# Tuning a helical minibinder against an ASCH domain protein

A glutamate on a loop offers its negative charge to the binder, within a site that also spans strands and a helix. The target is an ASCH domain-containing protein from Hyphomicrobiales, and the binder is a 76-residue helical minibinder.

Target sequence: MPDECDAIISIRPNFADAILNGTKTIELRRRIPQIANGSRLWIYATRPTAAVVGVVTITDVDRAHPSEIWQRHKYEVGLDHASFKEYFHGAQEAVAISLEAAERVEPISMSKLRKIRDRFHPPQVLVRLTDSEARALQKLAKR

Starting binder: MDREERIRRLRRLIASLLRRLRNGAEAFAEFLREARRGRGGSSAEVRAYAAREAEYFDRRMRYLRKYIARLRELLR

Structure prediction before any mutation:
């Protein structure tokens, strides 16, 4: 069984804001690396923000055929069925990531992130942090 | 306070898990109604989906109990 960890995920600024204000509670992906329930996701808001702006807790990672994901999560995904089908056109798997307990942090710039991990780049999907990196990131986060 | 913030966060997690359980139950009830009308697939497909739903609910219940226990510990 994988252990709980911290990770960074890249999300467009408008969706990041929706997550952090609590209106978006499911993030849909075609694929993500294995990550345990209870893990924390640090939200990197992409350009123009280009910074980590908050953290959430993963309460579930549901992997199934897109039709099952729709049937199970349709009241929470925030998309109509046509848009959902278009997003997953041709896919044999979909991932629904349940997100809770969002907390805003003072924005943590790319230059500060590179002090934690040399040559850090925004992840295309999701990147796990070591325990020491997670502690350093937590120290950079305020309040 | 850090403790007070942890309590607020746990209450939000618990409330959210309860909401998700309710929404999941509603979606599953709809699936069962459609299955009774013959629109849920073969009998084997209906049973397989129901088994996966049971696993899903079990997983959610384990996390809910975990968060309730953590909250009770903080409120001592």
């Amino acid at each position: 069984m994988p252990d709980e960890c911290d990770a960074i995920i890249s999300i467009r600024p408008n969706f990041a804001d929706a997550i952090l204000n609590g209106t978006k509670t499911i993030e849909l992906r075609r694929r993500i690396p294995q990550i345990a329930n209870g893990s924390r996701l640090w939200i990197y808001a992409t350009r123009p923000t280009a910074a980590v702006v908050g953290v959430v807790t993963i309460t579930d990672v549901d992997r199934a055929h897109p039709s099952e994901i729709w049937q199970r999560h349709k009241y929470e995904v925030g998309l109509d069925h046509a848009s959902f089908k278009e997003y997953f056109h041709g896919a044999q798997e979909a991932v629904a990531i349940s997100l809770e307990a969002a907390e805003r942090v003072e924005p943590i710039s790319m230059s500060k992130l590179r002090k934690i991990r040399d040559r850090f780049h925004p992840p295309q999907v999701l990147v796990r942090l070591t325990d020491s990196e997670a502690r350093a990131l937590q120290k950079l986060a305020k309040r | 306070m850090d403790r007070e913030e942890r309590i607020r966060r746990l209450r939000r997690l618990i409330a959210s898990l309860l909401r998700r359980l309710r929404n999941g139950a509603e979606a599953f009830a709809e699936f069962l109604r459609e299955a009774r009308r013959g629109r849920g697939g073969s009998s084997a497909e209906v049973r397989a989906y129901a088994a996966r739903e049971a696993e899903y609910f079990d997983r959610r219940m384990r996390y809910l109990r975990k968060y309730i226990a953590r909250l009770r510990e903080l409120l001592r």

All structures and binding changes here are computed by a predictive model, and none is measured. Each step makes substitutions in the incumbent, the best binder so far, and is judged against it.

## Step 1: F31M+R52Y+Y56R+R59H

With F31M+R52Y+Y56R+R59H, the binder's predicted hold loosens sharply. In the incumbent, R52 and R59 form salt bridges with target E68 and D60, Y56 rests against target R72 and H73, and F31 grazes target Q71. The variant cannot be placed reliably, so lost charge pairing is only a possible cause.

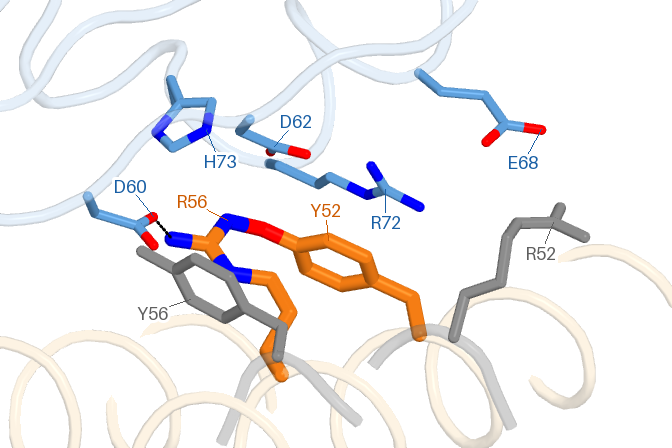
Binder Y56R and R52Y near target E68, R72 and H73, with old side chains gray, new ones orange and target residues blue. Throughout, dashed lines are the polar contacts of just the one model drawn; the discussion ignores those that don't recur across predictions.

## Step 2: R9H+L13A+F31V+Y63D

If the binder undergoes R9H+L13A+F31V+Y63D, the complex is expected to form less readily. Binder R9 originally hydrogen-bonds to target T57, L13 lies against target T57 and E100, and Y63 meets target N37. Smaller side chains may cover this surface poorly, though their contacts are uncertain.

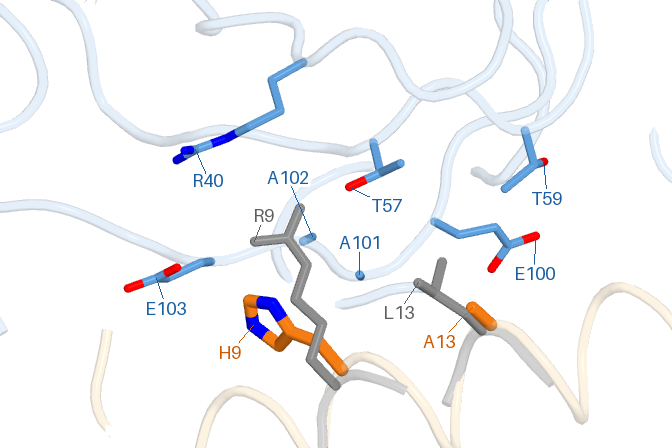
Binder R9H and L13A, overlaid on the earlier pose, near target R40, T57 and E100.

## Step 3: R52L

Trying R52L lowers binding, per the model. Leucine cannot reproduce arginine's salt bridge to target E68. No dependable pose emerges, but the result suggests that a polar contact is useful here.

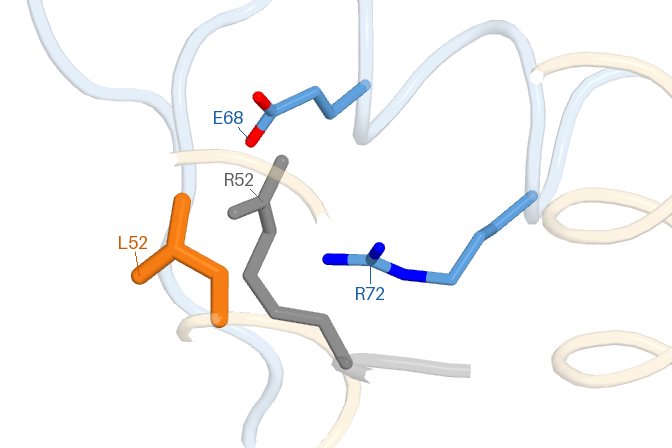
Binder R52L beside target E68 and R72.

## Step 4: R52Q+Y63M

Adding R52Q+Y63M should make binding much weaker. The binder gives up both the charge facing target E68 and the ring against target N37. The new arrangement is unresolved, and neither substitution can be blamed alone.

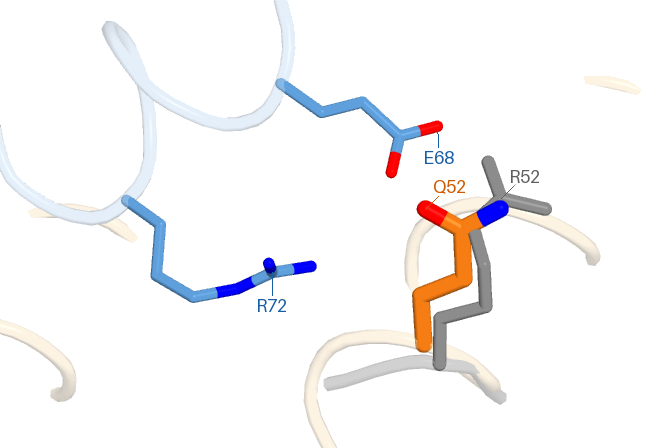
Binder R52Q, overlaid on the earlier pose, beside target E68 and R72.

## Step 5: R20Y

Provided R20Y is present, the modelled hold loosens. Binder R20 forms salt bridges with target E76 and E100, and hydrogen-bonds to target S98 and the backbone of T25 and L99. The variant's placement is unclear, but a neutral ring probably cannot sustain this network.

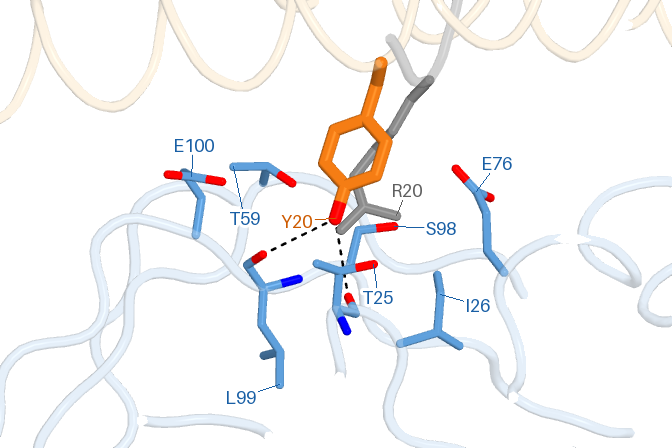
Binder R20Y among target T25, E76, S98, L99 and E100.

## Step 6: S16K+R20M

For predicted binding, S16K+R20M is detrimental. Methionine lacks the charge and hydrogen-bond donors of R20, while a long lysine replaces the serine bonded to target E100. Either could matter, and there is no trustworthy pose to inspect.

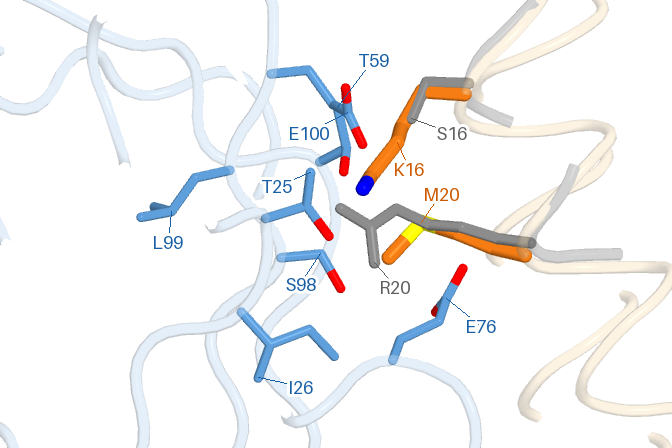
Binder R20M and S16K, overlaid on the earlier pose, near target T59, E76 and E100.

## Step 7: E30D+R60Y

With E30D+R60Y, the computed hold slackens. Binder E30 pairs with target K74 and hydrogen-bonds to Y75, while binder R60 pairs with target D60. Aspartate may fall short and tyrosine lacks the charge, although the new contacts remain unknown.

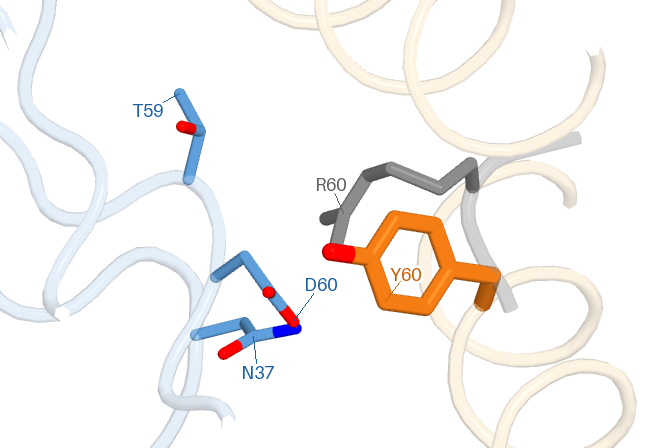
Binder R60Y near target N37, T59 and D60.

## Step 8: E26D+R52S+F57L+Y63R

If the binder takes on E26D+R52S+F57L+Y63R, the complex should form less readily. Binder E26 only brushes target Y75, and F57 has no lasting target contact. Suspicion therefore falls on the positions facing target E68 and N37, but the variant's pose is too uncertain to confirm it.

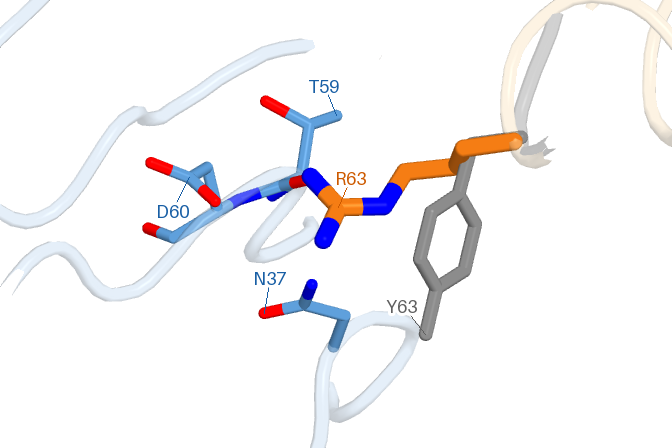
Binder Y63R, overlaid on the earlier pose, near target N37, T59 and D60.

## Step 9: F31Y

Trying F31Y raises binding greatly, per the model, and this variant becomes the incumbent. Either ring only grazes target Q71, so the local contact does not explain the gain.

The pose shifts, however. Binder R9 leaves target T57 and the like-charged R40 for a salt bridge with E4. Binder L13 gains packing against target T59, and binder S16 moves its hydrogen bond from target E100 to T59. The benefit may come from this reseating.

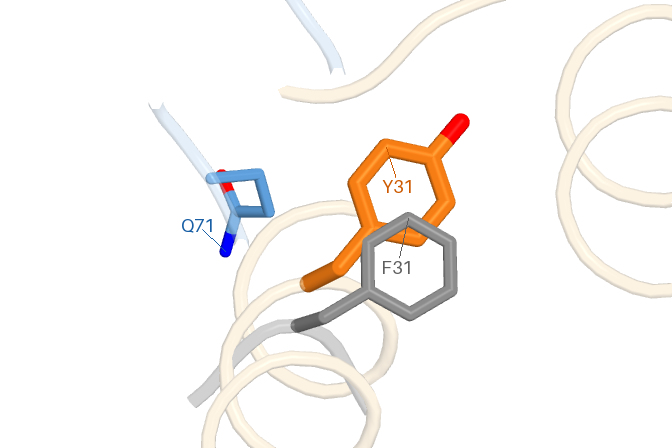
Binder F31Y beside target Q71.

## Step 10: Y49F

Adding Y49F should make binding far weaker. Without its hydroxyl, the ring still lies against target E68 and also reaches Q71. Elsewhere, binder R9 loses its salt bridge to target E4, and binder R20 trades a hydrogen bond with target H73 for one with S98. These distant changes may account for the loss.

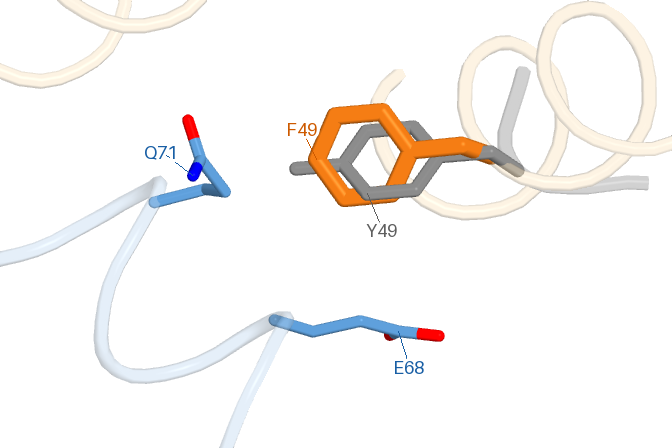
Binder Y49F beside target E68 and Q71.

## Step 11: Y31A+Y49Q+R52N+Y56N

Once Y31A+Y49Q+R52N+Y56N is present, the predicted hold loosens greatly. The binder sits differently: positions 49 and 52 leave target E68 for Y75, position 56 exchanges packing against target D62 and R72 for a hydrogen bond to E76, and A31 has no stable partner. Together, the larger side chains may help fix the incumbent's pose.

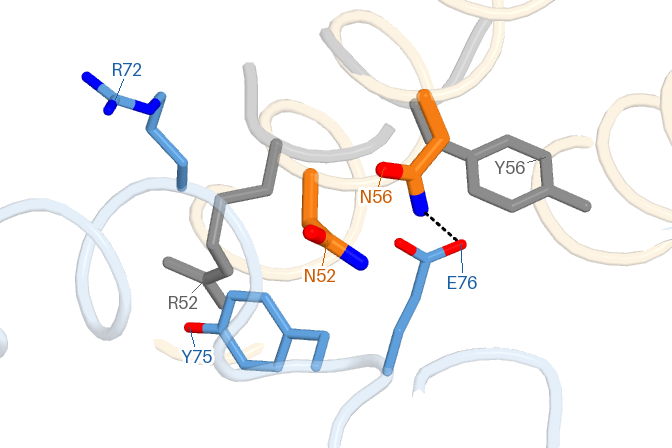
Binder Y56N and R52N near target R72, Y75 and E76, with the old binder overlaid on the new pose.

## Step 12: E53Q+R60M

For modelled binding, E53Q+R60M is harmful. Binder Q53 keeps a hydrogen bond and packing with target R72, but no salt bridge. Binder M60 touches target D60, yet loses arginine's salt bridges to D60 and D62 and its bond to the V61 backbone. That acidic patch plausibly prefers a positive partner.

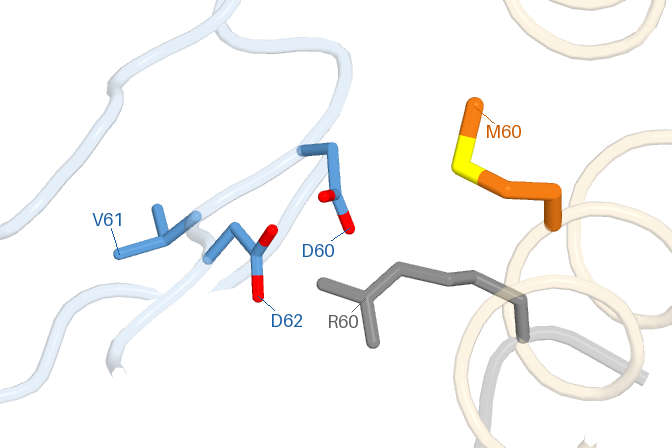
Binder R60M beside target D60, V61 and D62.

## Step 13: R12I+R52H

With R12I+R52H, the predicted hold tightens, and both substitutions join F31Y in the incumbent. Binder I12 retains the packing against target A101. Binder H52 rests on target E68 with a hydrogen bond in place of the salt bridge, suggesting that a full charge is dispensable. Target N37 also exchanges binder Y63 for L13 and Y67. The credit belongs to the pair.

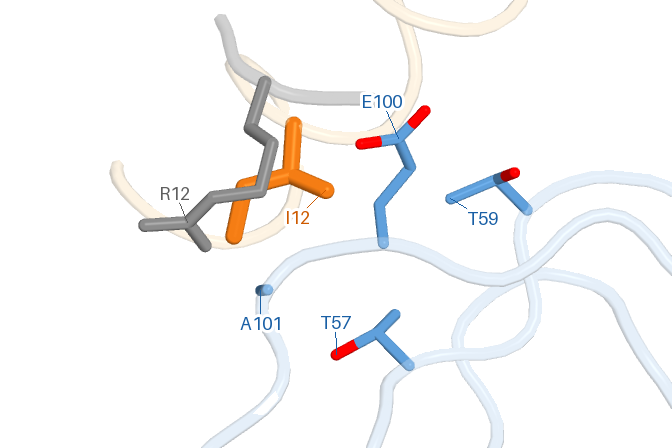
Binder R12I near target T57, T59, E100 and A101.

## Step 14: A27S+Y49D+E53M+Y67R

If the binder undergoes A27S+Y49D+E53M+Y67R, the complex is expected to form far less readily. In the incumbent, A27 and E53 contact target R72, Y49 covers target E68 and Q71, and Y67 bonds to target N37. No reliable pose results, but placing aspartate near the acidic E68 is one plausible cost.

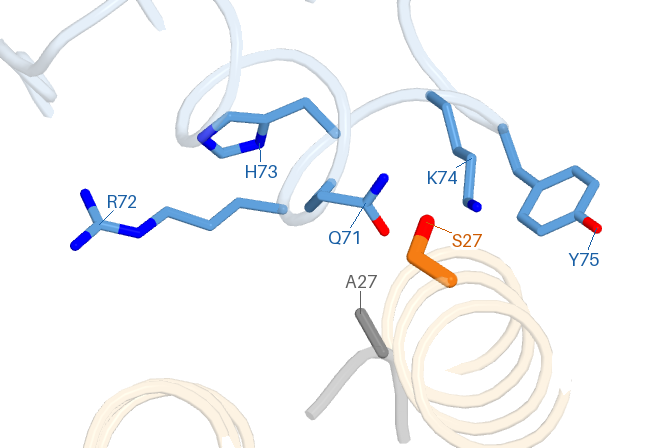
Binder A27S near target Q71, R72 and H73.

## Step 15: R70Q

Trying R70Q leaves binding about steady, per the model. Neither side chain makes a persistent target contact, which fits the result. The incumbent stays.

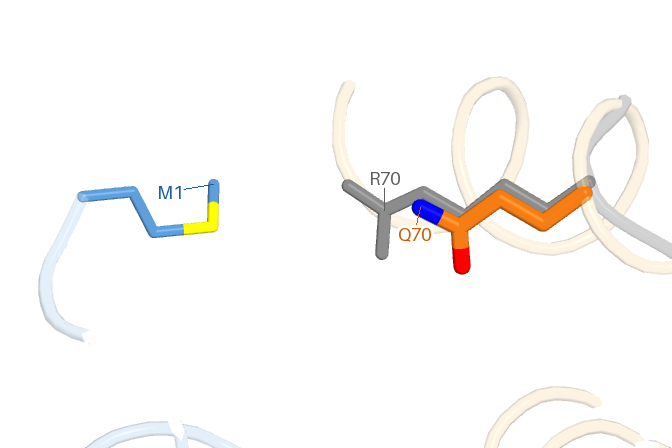
Binder R70Q with target M1.

## Step 16: Y49F

Adding Y49F to the present incumbent should make little difference to binding, and it is not kept. Packing against target E68 and Q71 persists, though binder A27 loses its backbone hydrogen bond to target Q71 and binder E53 its packing against target R72. The contrast with step 10 suggests that the hydroxyl's value depends on the rest of the binder.

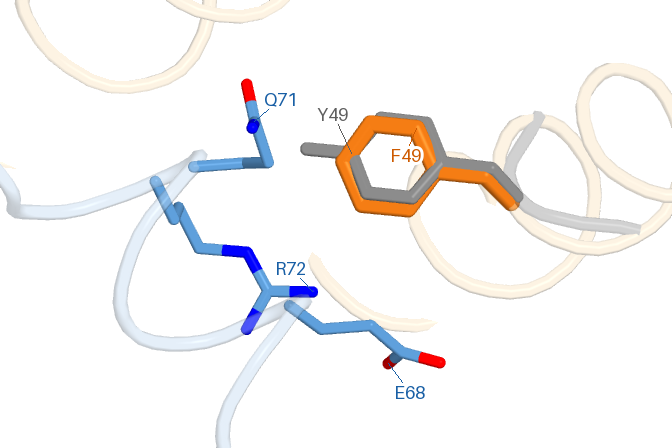
Binder Y49F beside target E68, Q71 and R72.

## Step 17: R9L+R19K+E53S+R70Q

Provided R9L+R19K+E53S+R70Q is present, the computed hold tightens, and the whole set is kept. Binder L9 stays against target G38, while binder R6 takes over the salt bridge to target E4. Position 19 switches its charge partner from target E100 to E76. Binder S53 only skims target R72, and Q70 still has no steady contact. Rearranged charge pairs may explain the gain, but no single substitution can claim it.

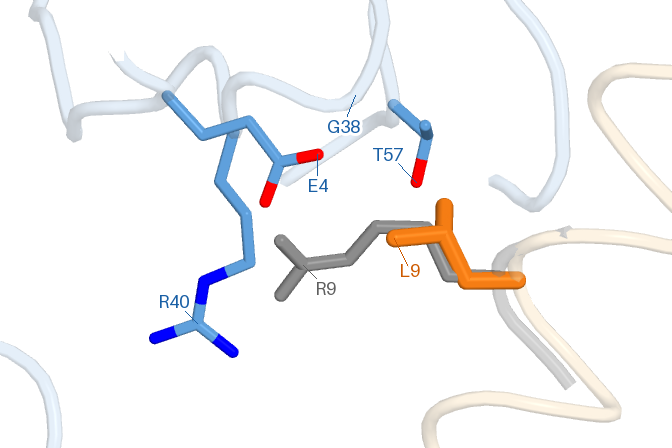
Binder R9L near target E4, G38, R40 and T57.

## What this target wants

The best design carries R9L+R12I+R19K+F31Y+R52H+E53S+R70Q and is predicted to bind far better than the start.

Final binder: MDREERIRLLRILIASLLKRLRNGAEAFAEYLREARRGRGGSSAEVRAYAAHSAEYFDRRMRYLRKYIAQLRELLR

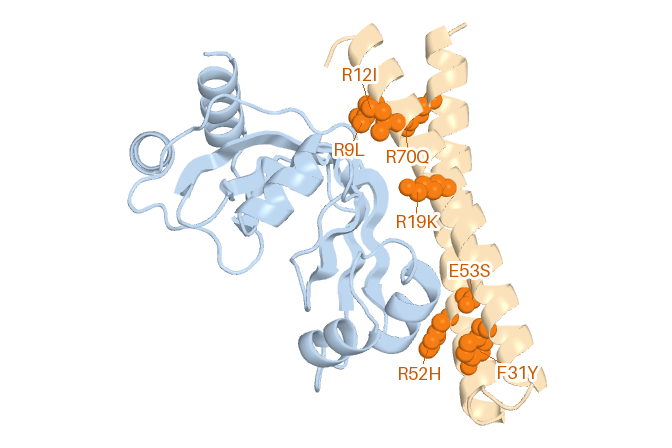
The final complex, with the target pale blue, the binder pale orange and side chains that differ from the start as orange spheres.

On the binder's first helix, the predictions favor positive or hydrogen-bonding side chains around the target's loop glutamate, E76, supplied by K19, R20 and N23. Binder R6 and E30 add charge pairs with target E4 and K74. Nonpolar L9 and L13 cover target G38, and the small S16 bonds to target T59. Tyrosine at binder position 31 is the only substitution shown to improve predicted binding alone, apparently by shifting the pose.

On the second helix, the predictions favor designs with aromatic rings at 49 and 56, against target E68 and R72 respectively. These are accompanied by a histidine or arginine at 52 that bonds to target E68, and an arginine at 60 facing target D60.

The predictions argue against tyrosine at binder position 20 and leucine at 52. More tentatively, since the substitutions come in groups, they disfavor other uncharged residues at 20 or 60, shortening E30, and removing several interface rings together. Y49F is neutral or very costly depending on the incumbent, so a substitution is worth reassessing whenever the surrounding design changes.